User: The target is the exodeoxyribonuclease 7 small subunit from Spiroplasma.

Target sequence: MEQKNKSFEEILDELKTVVSELENNQLPLDLAIANFEKGINLTKQAEQQLQDIKNKVTKIVQDNKISDFSVNE

Starting minibinder: MASKAEILSIAKSAFDATDSAIDSVEDVLDSIEDDDPDDDDDDIDELTEALTQLIDALRIRRNKARDLIEELQ

A model of the two together, with the target as the first chain:
């Protein structure tokens, strides 16, 4: 099962969950490590998408045309 | 079975990736502020709020990673 095409909002939601789990401080050490590794992966995915989001935002601002391209991707 | 060295390595990786992602989010937020077309685009407002929530979560993760690094030194 390969699912690498998460939306930015989905990545954000998973990061919020990962952060909430860390804040509770109830995770066993092994699960806390897995939580950090998942967070690193999600953060890297978010970084890649942030470049795309920045490009979309720049185009919308420069073109002054919102209808040309959807931002909610 | 995670060793102290593995936990420290993961915490440092989390700190670095999260710090990089924070910088990326700040860049996008700055681009919105500098190049905002001064209109009431609901998609831009939702993006801005999502990015703000993301950076808040990332800052929490960065602080937790830093605390773990200091604890394990």
């Amino acid at each position: 099962m390969e699912q690498k095409n998460k939306s930015f909002e989905e990545i954000l939601d998973e990061l919020k969950t990962v952060v909430s789990e860390l804040e509770n401080n109830q995770l066993p050490l092994d699960l806390a490590i897995a939580n950090f590794e998942k967070g690193i992966n999600l953060t890297k995915q978010a970084e890649q998408q942030l470049q795309d989001i920045k490009n979309k935002v720049t185009k919308i601002v420069q073109d002054n045309k919102i209808s040309d391209f959807s931002v909610n991707e | 079975m995670a060793s102290k060295a593995e936990i420290l390595s993961i915490a440092k990786s989390a700190f670095d990736a999260t710090d990089s992602a924070i910088d990326s989010v700040e860049d996008v937020l700055d681009s919105i502020e500098d190049d905002d077309p001064d209109d009431d685009d609901d998609d831009i407002d939702e993006l801005t709020e999502a990015l703000t929530q993301l950076i808040d979560a990332l800052r929490i993760r960065r602080n937790k990673a830093r605390d773990l690094i200091e604890e394990l030194q």

Advisor: All structures and binding effects here are computed, not measured, and reflect how a structure prediction model rates the interface.

User: The first round changes the binder's Val25 to Leu and Ala57 to Trp. What happens?

Advisor: The pair scores below the starting design, which remains the current lead. Val25, in the first helix, rests against the target's Leu50, while Ala57, in the second, only grazes the target's Val19. The variant cannot be placed reliably, so its contacts are unknown. Crowding by the larger side chains is one possibility.

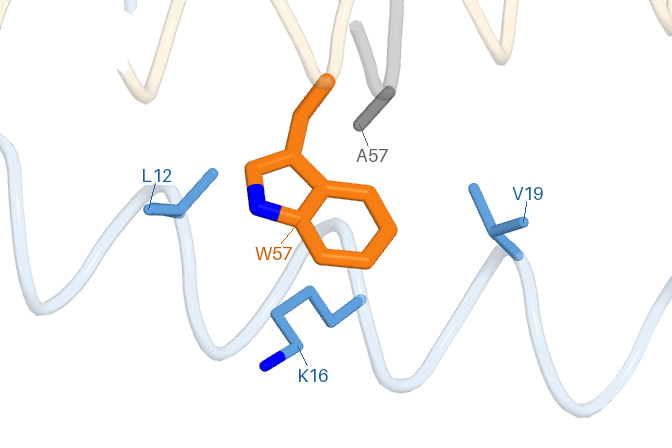
Ala57 to Trp near the target's Leu12, Lys16 and Val19, with the old side chain gray, the new one orange and target residues blue. Throughout, dashed lines are the polar contacts of just the one model drawn; the description keeps to bonds found in a majority of the models.

User: What about Asp27 to Asn with Ala65 to Arg?

Advisor: This is predicted to be deleterious. In the current lead, Asp27 just brushes the target's Lys54, and Ala65 its Phe36. The mutations remove a negative charge and add a long, positive side chain, but the resulting pose is too uncertain to show which matters.

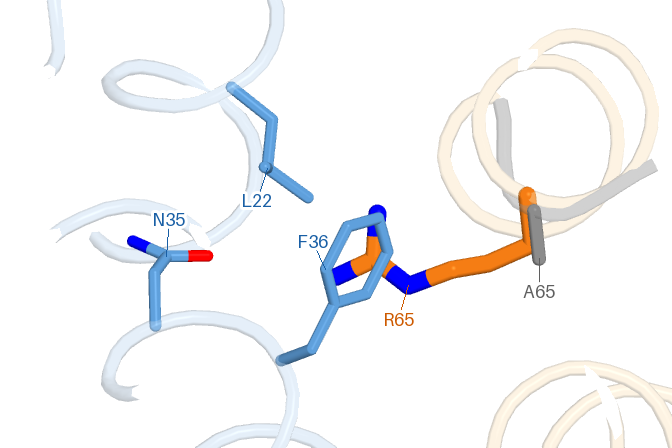
Ala65 to Arg, with the variant laid onto the earlier design's pose, near the target's Leu22, Asn35 and Phe36.

User: And Asp35 to Trp with Leu68 to Trp?

Advisor: That variant scores below the current lead. Asp35 lies against the target's Val61 and Leu68 against its Phe36. Both partners are hydrophobic, but no dependable arrangement emerges with the tryptophans, perhaps because one or both rings are too bulky.

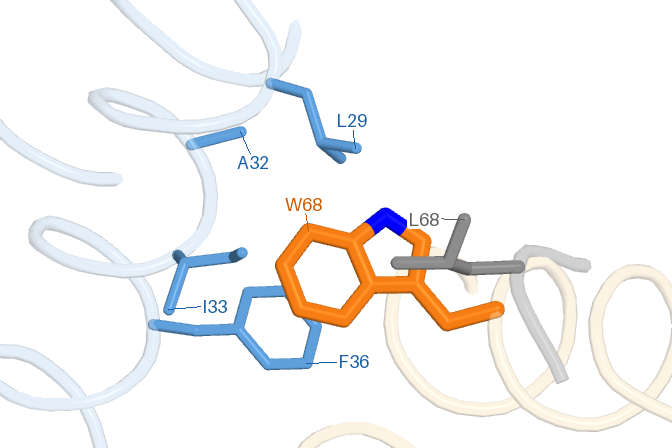
Leu68 to Trp beside the target's Leu29, Ala32, Ile33 and Phe36.

User: How does Met1 to Asn with Leu68 to Met fare?

Advisor: It is predicted to be neutral, so the current lead stays. Neither residue at position 1 makes a lasting contact. Met68 meets the target's Phe36 as leucine does, suggesting that a flexible hydrophobic chain of similar size can substitute. The binder's Lys64 also gains a hydrogen bond to the target's Asn25, without evident benefit.

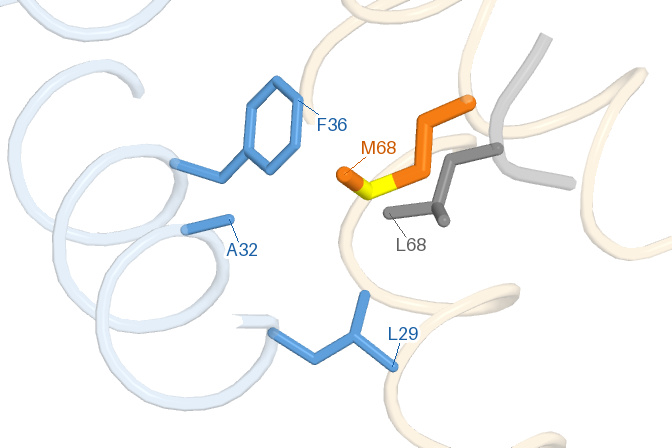
Leu68 to Met beside the target's Leu29, Ala32 and Phe36.

User: What do Ser13 to Tyr and Arg61 to Phe do?

Advisor: Together they score above the current lead and replace it. Ser13 hardly reaches the target's Ile40, whereas Tyr13 rests on it. Arg61 contacts the target's Val19 and Gly39, and Phe61 keeps these while adding Val18, Leu22 and Phe36. This greasy pocket plausibly suits an aromatic ring better than a charge, though the two mutations cannot be credited separately.

Elsewhere, the binder's Ala57 and Leu58 now meet the target's Leu15, and Leu58 also reaches its Thr43, while the binder's Ala14 loses the target's Phe36.

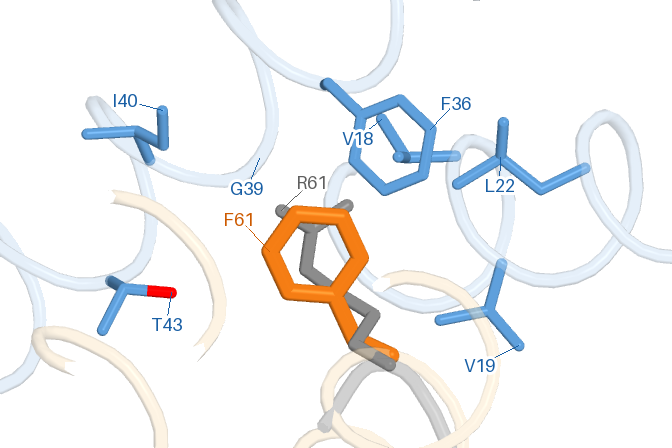
Arg61 to Phe among the target's Val18, Val19, Leu22, Phe36, Gly39, Ile40 and Thr43.

User: Next is Gln53 to Val with Lys64 to Ser.

Advisor: The predicted effect is deleterious. Gln53 leans on the target's Leu12 and hydrogen bonds to its Lys16, whereas valine has no polar tip and only skims Lys16. Lys64 spans the target's Leu22 and Glu23, but serine keeps just Leu22. Lost reach at either position could be responsible.

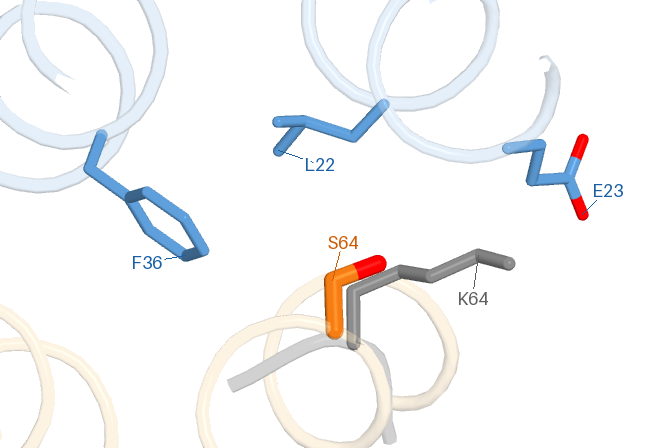
Lys64 to Ser near the target's Leu22, Glu23 and Phe36.

User: What about Ala50 to Ser with Lys64 to Arg?

Advisor: This scores level with the current lead and is not carried forward. Ser50 stays against the target's Phe8, as alanine does. Arg64 keeps the target's Leu22 and trades its Glu23 for Phe36. Preserving a small residue at 50 and a long, positive one at 64 appears to be tolerated.

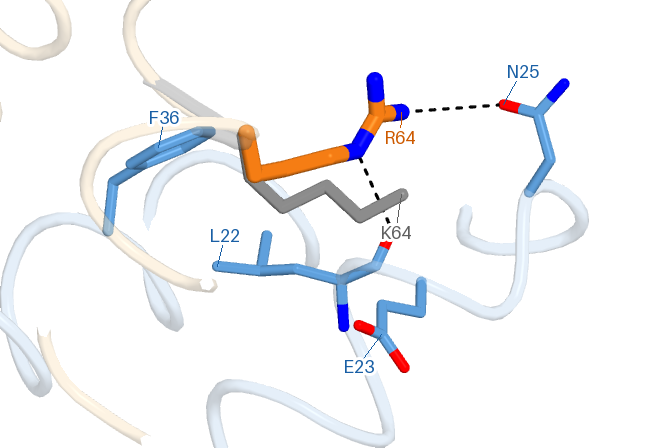
Lys64 to Arg near the target's Leu22, Glu23, Asn25 and Phe36.

User: And Ala2 to Lys with Asp35 to Glu?

Advisor: These are predicted to be beneficial, and both enter the current lead. Lys2, at the binder's N-terminus, retains alanine's contact with the target's Ile33 and adds a salt bridge to its Glu37. Asp35 by now only brushes the target's Lys65, while the longer Glu35 settles against its Val61. Charge pairing, extra reach or both may help.

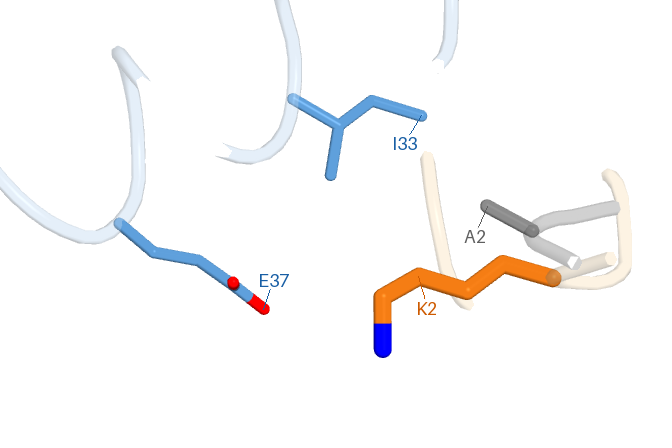
Ala2 to Lys beside the target's Ile33 and Glu37.

User: How about Ala21 to Asn with Val28 to Phe?

Advisor: The variant scores below the current lead. Ala21 makes only glancing contacts, whereas Asn21 meets the target's Thr43 and Glu47 and hydrogen bonds to the Thr43 backbone. Phe28 extends valine's contact with the target's Lys54 to Leu50, Ile53 and Val57.

However, the binder's Ser20 loses its hydrogen bond to the target's Glu47, and the binder's Ile32 and Glu35 part from the target's Val57 and Val61. The larger residues may gain locally by displacing their neighbours.

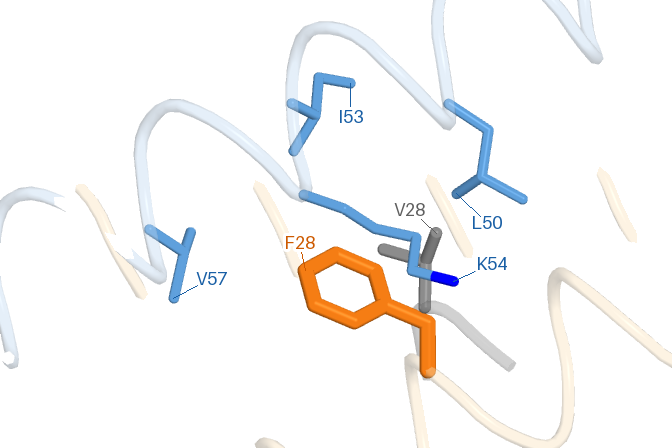
Val28 to Phe among the target's Leu50, Ile53, Lys54 and Val57.

User: What comes of Ala17 to Val with Thr18 to Ser?

Advisor: The prediction is beneficial, making this the current lead. Ala17 scarcely reaches the target's Thr43, while Val17 nestles against both Thr43 and Ile40. Position 18 only grazes Thr43 before and after. Valine filling a small gap is the likelier explanation, although it is not tested alone.

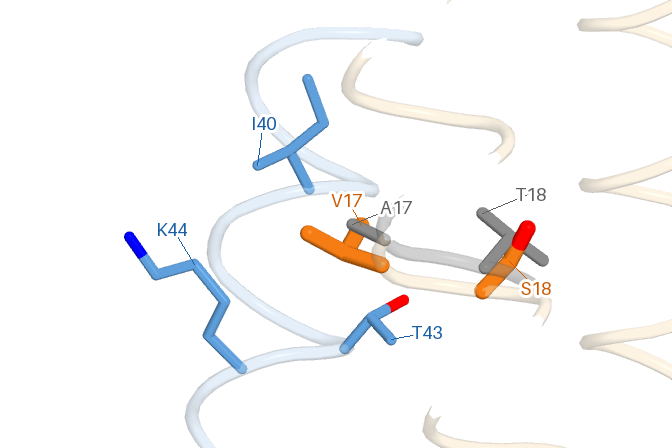
Ala17 to Val and Thr18 to Ser near the target's Ile40, Thr43 and Lys44.

User: And Asp27 to Gln with Val28 to Lys?

Advisor: They are predicted to be deleterious. Gln27 gives up aspartate's faint contact with the target's Lys54. Val28 sits against the target's Lys54 and Val57, but Lys28 merely brushes its Leu50. The binder's Ile32 also loses the target's Val57, though the binder's Leu47 gains it. Alongside the Phe28 result, this hints that a compact hydrophobic residue suits position 28.

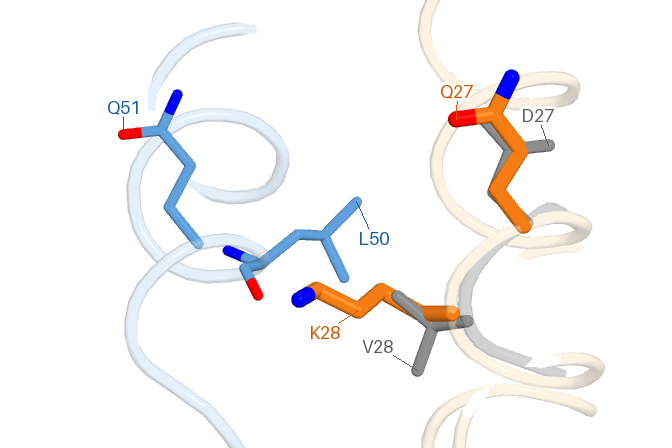
Val28 to Lys and Asp27 to Gln, with the old binder laid onto the new pose, near the target's Leu50 and Gln51.

User: What does Leu47 to Ile do?

Advisor: It scores above the current lead and takes its place. Leu47, in the second helix, contacts the target's Ile53, whereas Ile47 meets its Lys56 and Val57. The binder's Leu51 takes over the target's Ile53, and the binder's Tyr13 gains the target's Lys44. This mutation earns the credit alone. Since size and hydrophobicity hardly change, branching closer to the backbone probably gives a better fit.

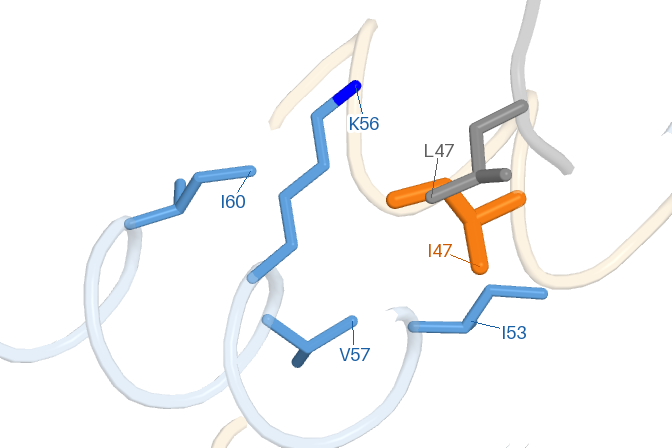
Leu47 to Ile among the target's Ile53, Lys56, Val57 and Ile60.

User: Next is Ala14 to Met with Val17 to Asp.

Advisor: That pair scores far below the current lead. Met14 keeps alanine's contact with the target's Ile40 and adds its Phe36. Val17 lies against the target's Thr43 and Lys44, but Asp17 loses both and puts a negative charge near its Glu47. The binder's Tyr13 also loses its hydrogen bond and packing with the target's Lys44. Repulsion is a plausible cause, though methionine's bulk may contribute.

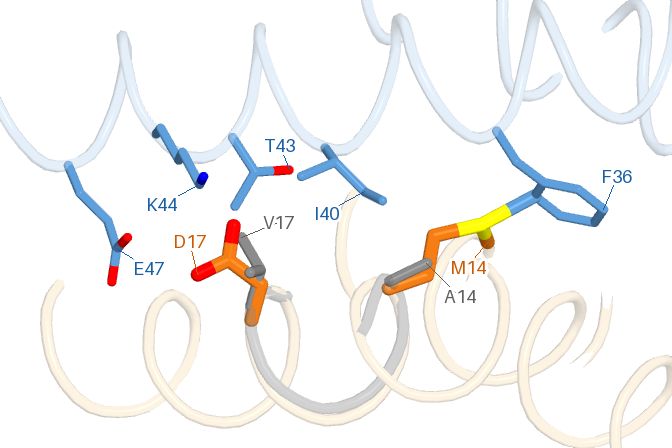
Val17 to Asp and Ala14 to Met near the target's Phe36, Ile40, Thr43, Lys44 and Glu47.

User: What about Ile32 to Tyr with Ala50 to Phe?

Advisor: The predicted effect is strongly deleterious. Ile32 rests on the target's Val57, while Tyr32 only skims Val57 and Ile53. Phe50 spreads from the target's Phe8 onto Glu9 and Leu12. Meanwhile, the binder's Tyr13, Ile44 and Leu51 lose the target's Lys44, Ile60 and Ile53, respectively. One or both rings may wedge the helices out of place, consistent with small Ser50 being tolerated.

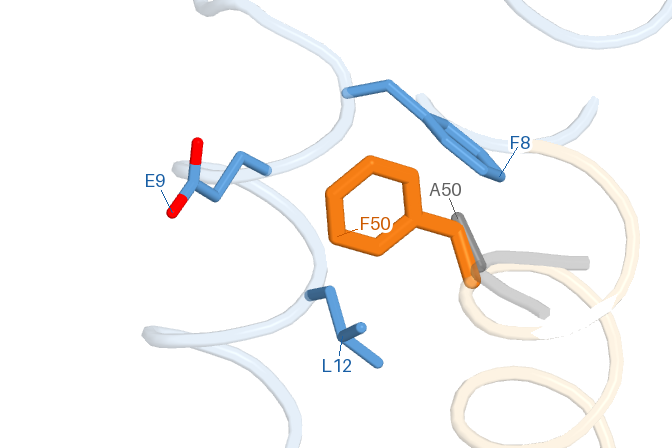
Ala50 to Phe beside the target's Phe8, Glu9 and Leu12.

User: And Lys64 to Phe with Ala65 to Phe?

Advisor: This variant scores far below the current lead. Phe64 keeps lysine's contacts with the target's Leu22 and Phe36 but loses Glu23, and Phe65 presses on Phe36, which alanine only grazes. Arg64 also loses Glu23 in a neutral variant, so that alone seems insufficient. The binder's Phe61 comes away from the target's Val18 and Phe36, suggesting that the new rings compete with it for space.

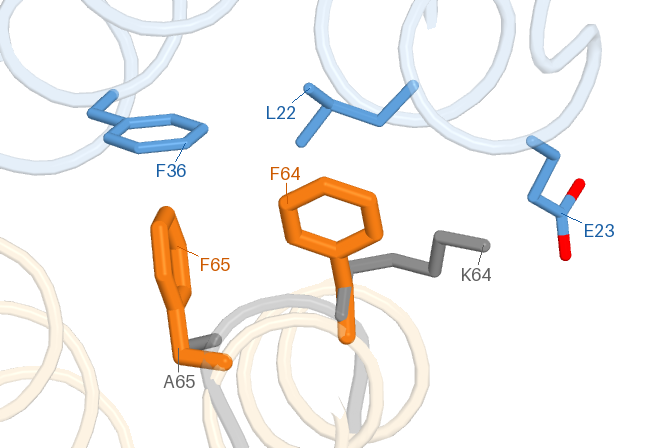
Lys64 to Phe and Ala65 to Phe near the target's Leu22, Glu23 and Phe36.

User: How do Asp41 to Arg and Leu68 to Val fare?

Advisor: They are predicted to be deleterious. Asp41, in the loop between the binder's helices, hydrogen bonds to the target's Asn64, while Arg41 rests on the target's Ile60 instead. Val68 still meets the target's Phe36, though with a shorter side chain. The lost hydrogen bond is the clearer change, but either mutation could matter.

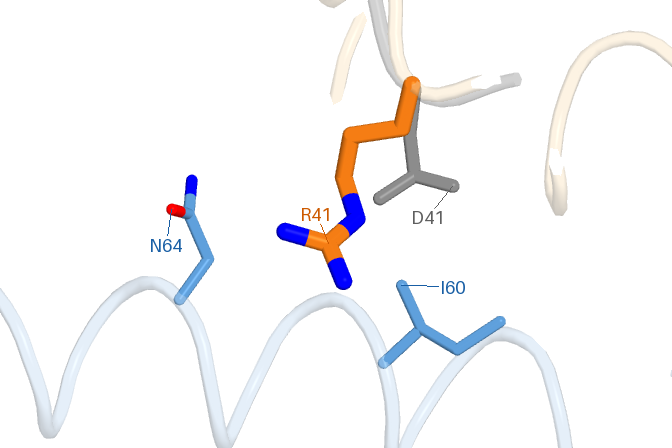
Asp41 to Arg near the target's Ile60 and Asn64.

User: What about Ile10 to Phe with Leu58 to Thr?

Advisor: The pair scores far below the current lead. Ile10 contacts the target's Glu37, and Phe10 adds its Ile33, Phe36 and Ile40. Leu58 sits against the target's Leu15 and Thr43, both of which the shorter, more polar Thr58 hardly reaches. A gap there could outweigh the ring's new contacts, or the ring itself may fit poorly.

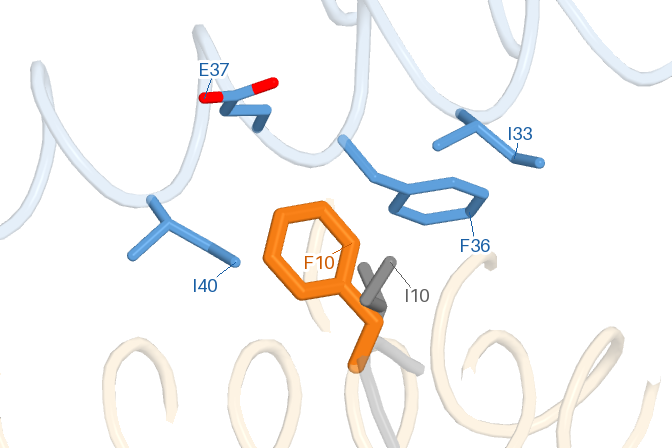
Ile10 to Phe among the target's Ile33, Phe36, Glu37 and Ile40.

User: Which design is best overall, and what does this target want?

Advisor: The current lead scores far above the start and has a confidently predicted interface. It carries Ala2 to Lys, Ser13 to Tyr, Ala17 to Val, Thr18 to Ser, Asp35 to Glu, Leu47 to Ile and Arg61 to Phe.

Final sequence: MKSKAEILSIAKYAFDVSDSAIDSVEDVLDSIEDEDPDDDDDDIDEITEALTQLIDALRIFRNKARDLIEELQ

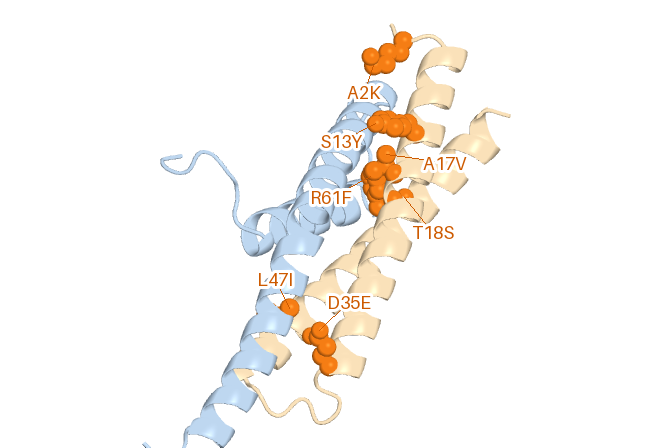
The whole final complex, with the target pale blue, the binder pale orange and side chains that differ from the start as orange spheres.

The predictions favor two helices laying well-fitted hydrophobic residues along the target. On the binder's second helix, Phe61 fills the pocket of target Val18, Leu22, Phe36 and Gly39. Binder Leu51, Leu54 and Leu58 cover target Phe8, Leu12 and Leu15, while binder Ile44 and Ile47 join Ile32 around target Val57. On the first helix, Tyr13 and Val17 cover target Ile40, Thr43 and Lys44. Position 68 accepts leucine or methionine against target Phe36.

Polar residues complete the modelled interface, with binder Tyr13, Ser24, Glu35, Asp41 and Gln53 hydrogen bonding to target Lys44, Glu47, Thr58, Asn64 and Lys16, respectively. The salt bridge from binder Lys2 does not persist in the final model, so it is less certain.

Since most mutations come in pairs, single-position preferences are tentative. The predictions favor keeping binder position 50 small, 28 and 32 aliphatic, 53 long and polar, 58 large and hydrophobic, and 64 long and positive. They disfavor a negative charge at 17, near the target's Glu47, and bulky rings that gain contacts while dislodging their neighbours.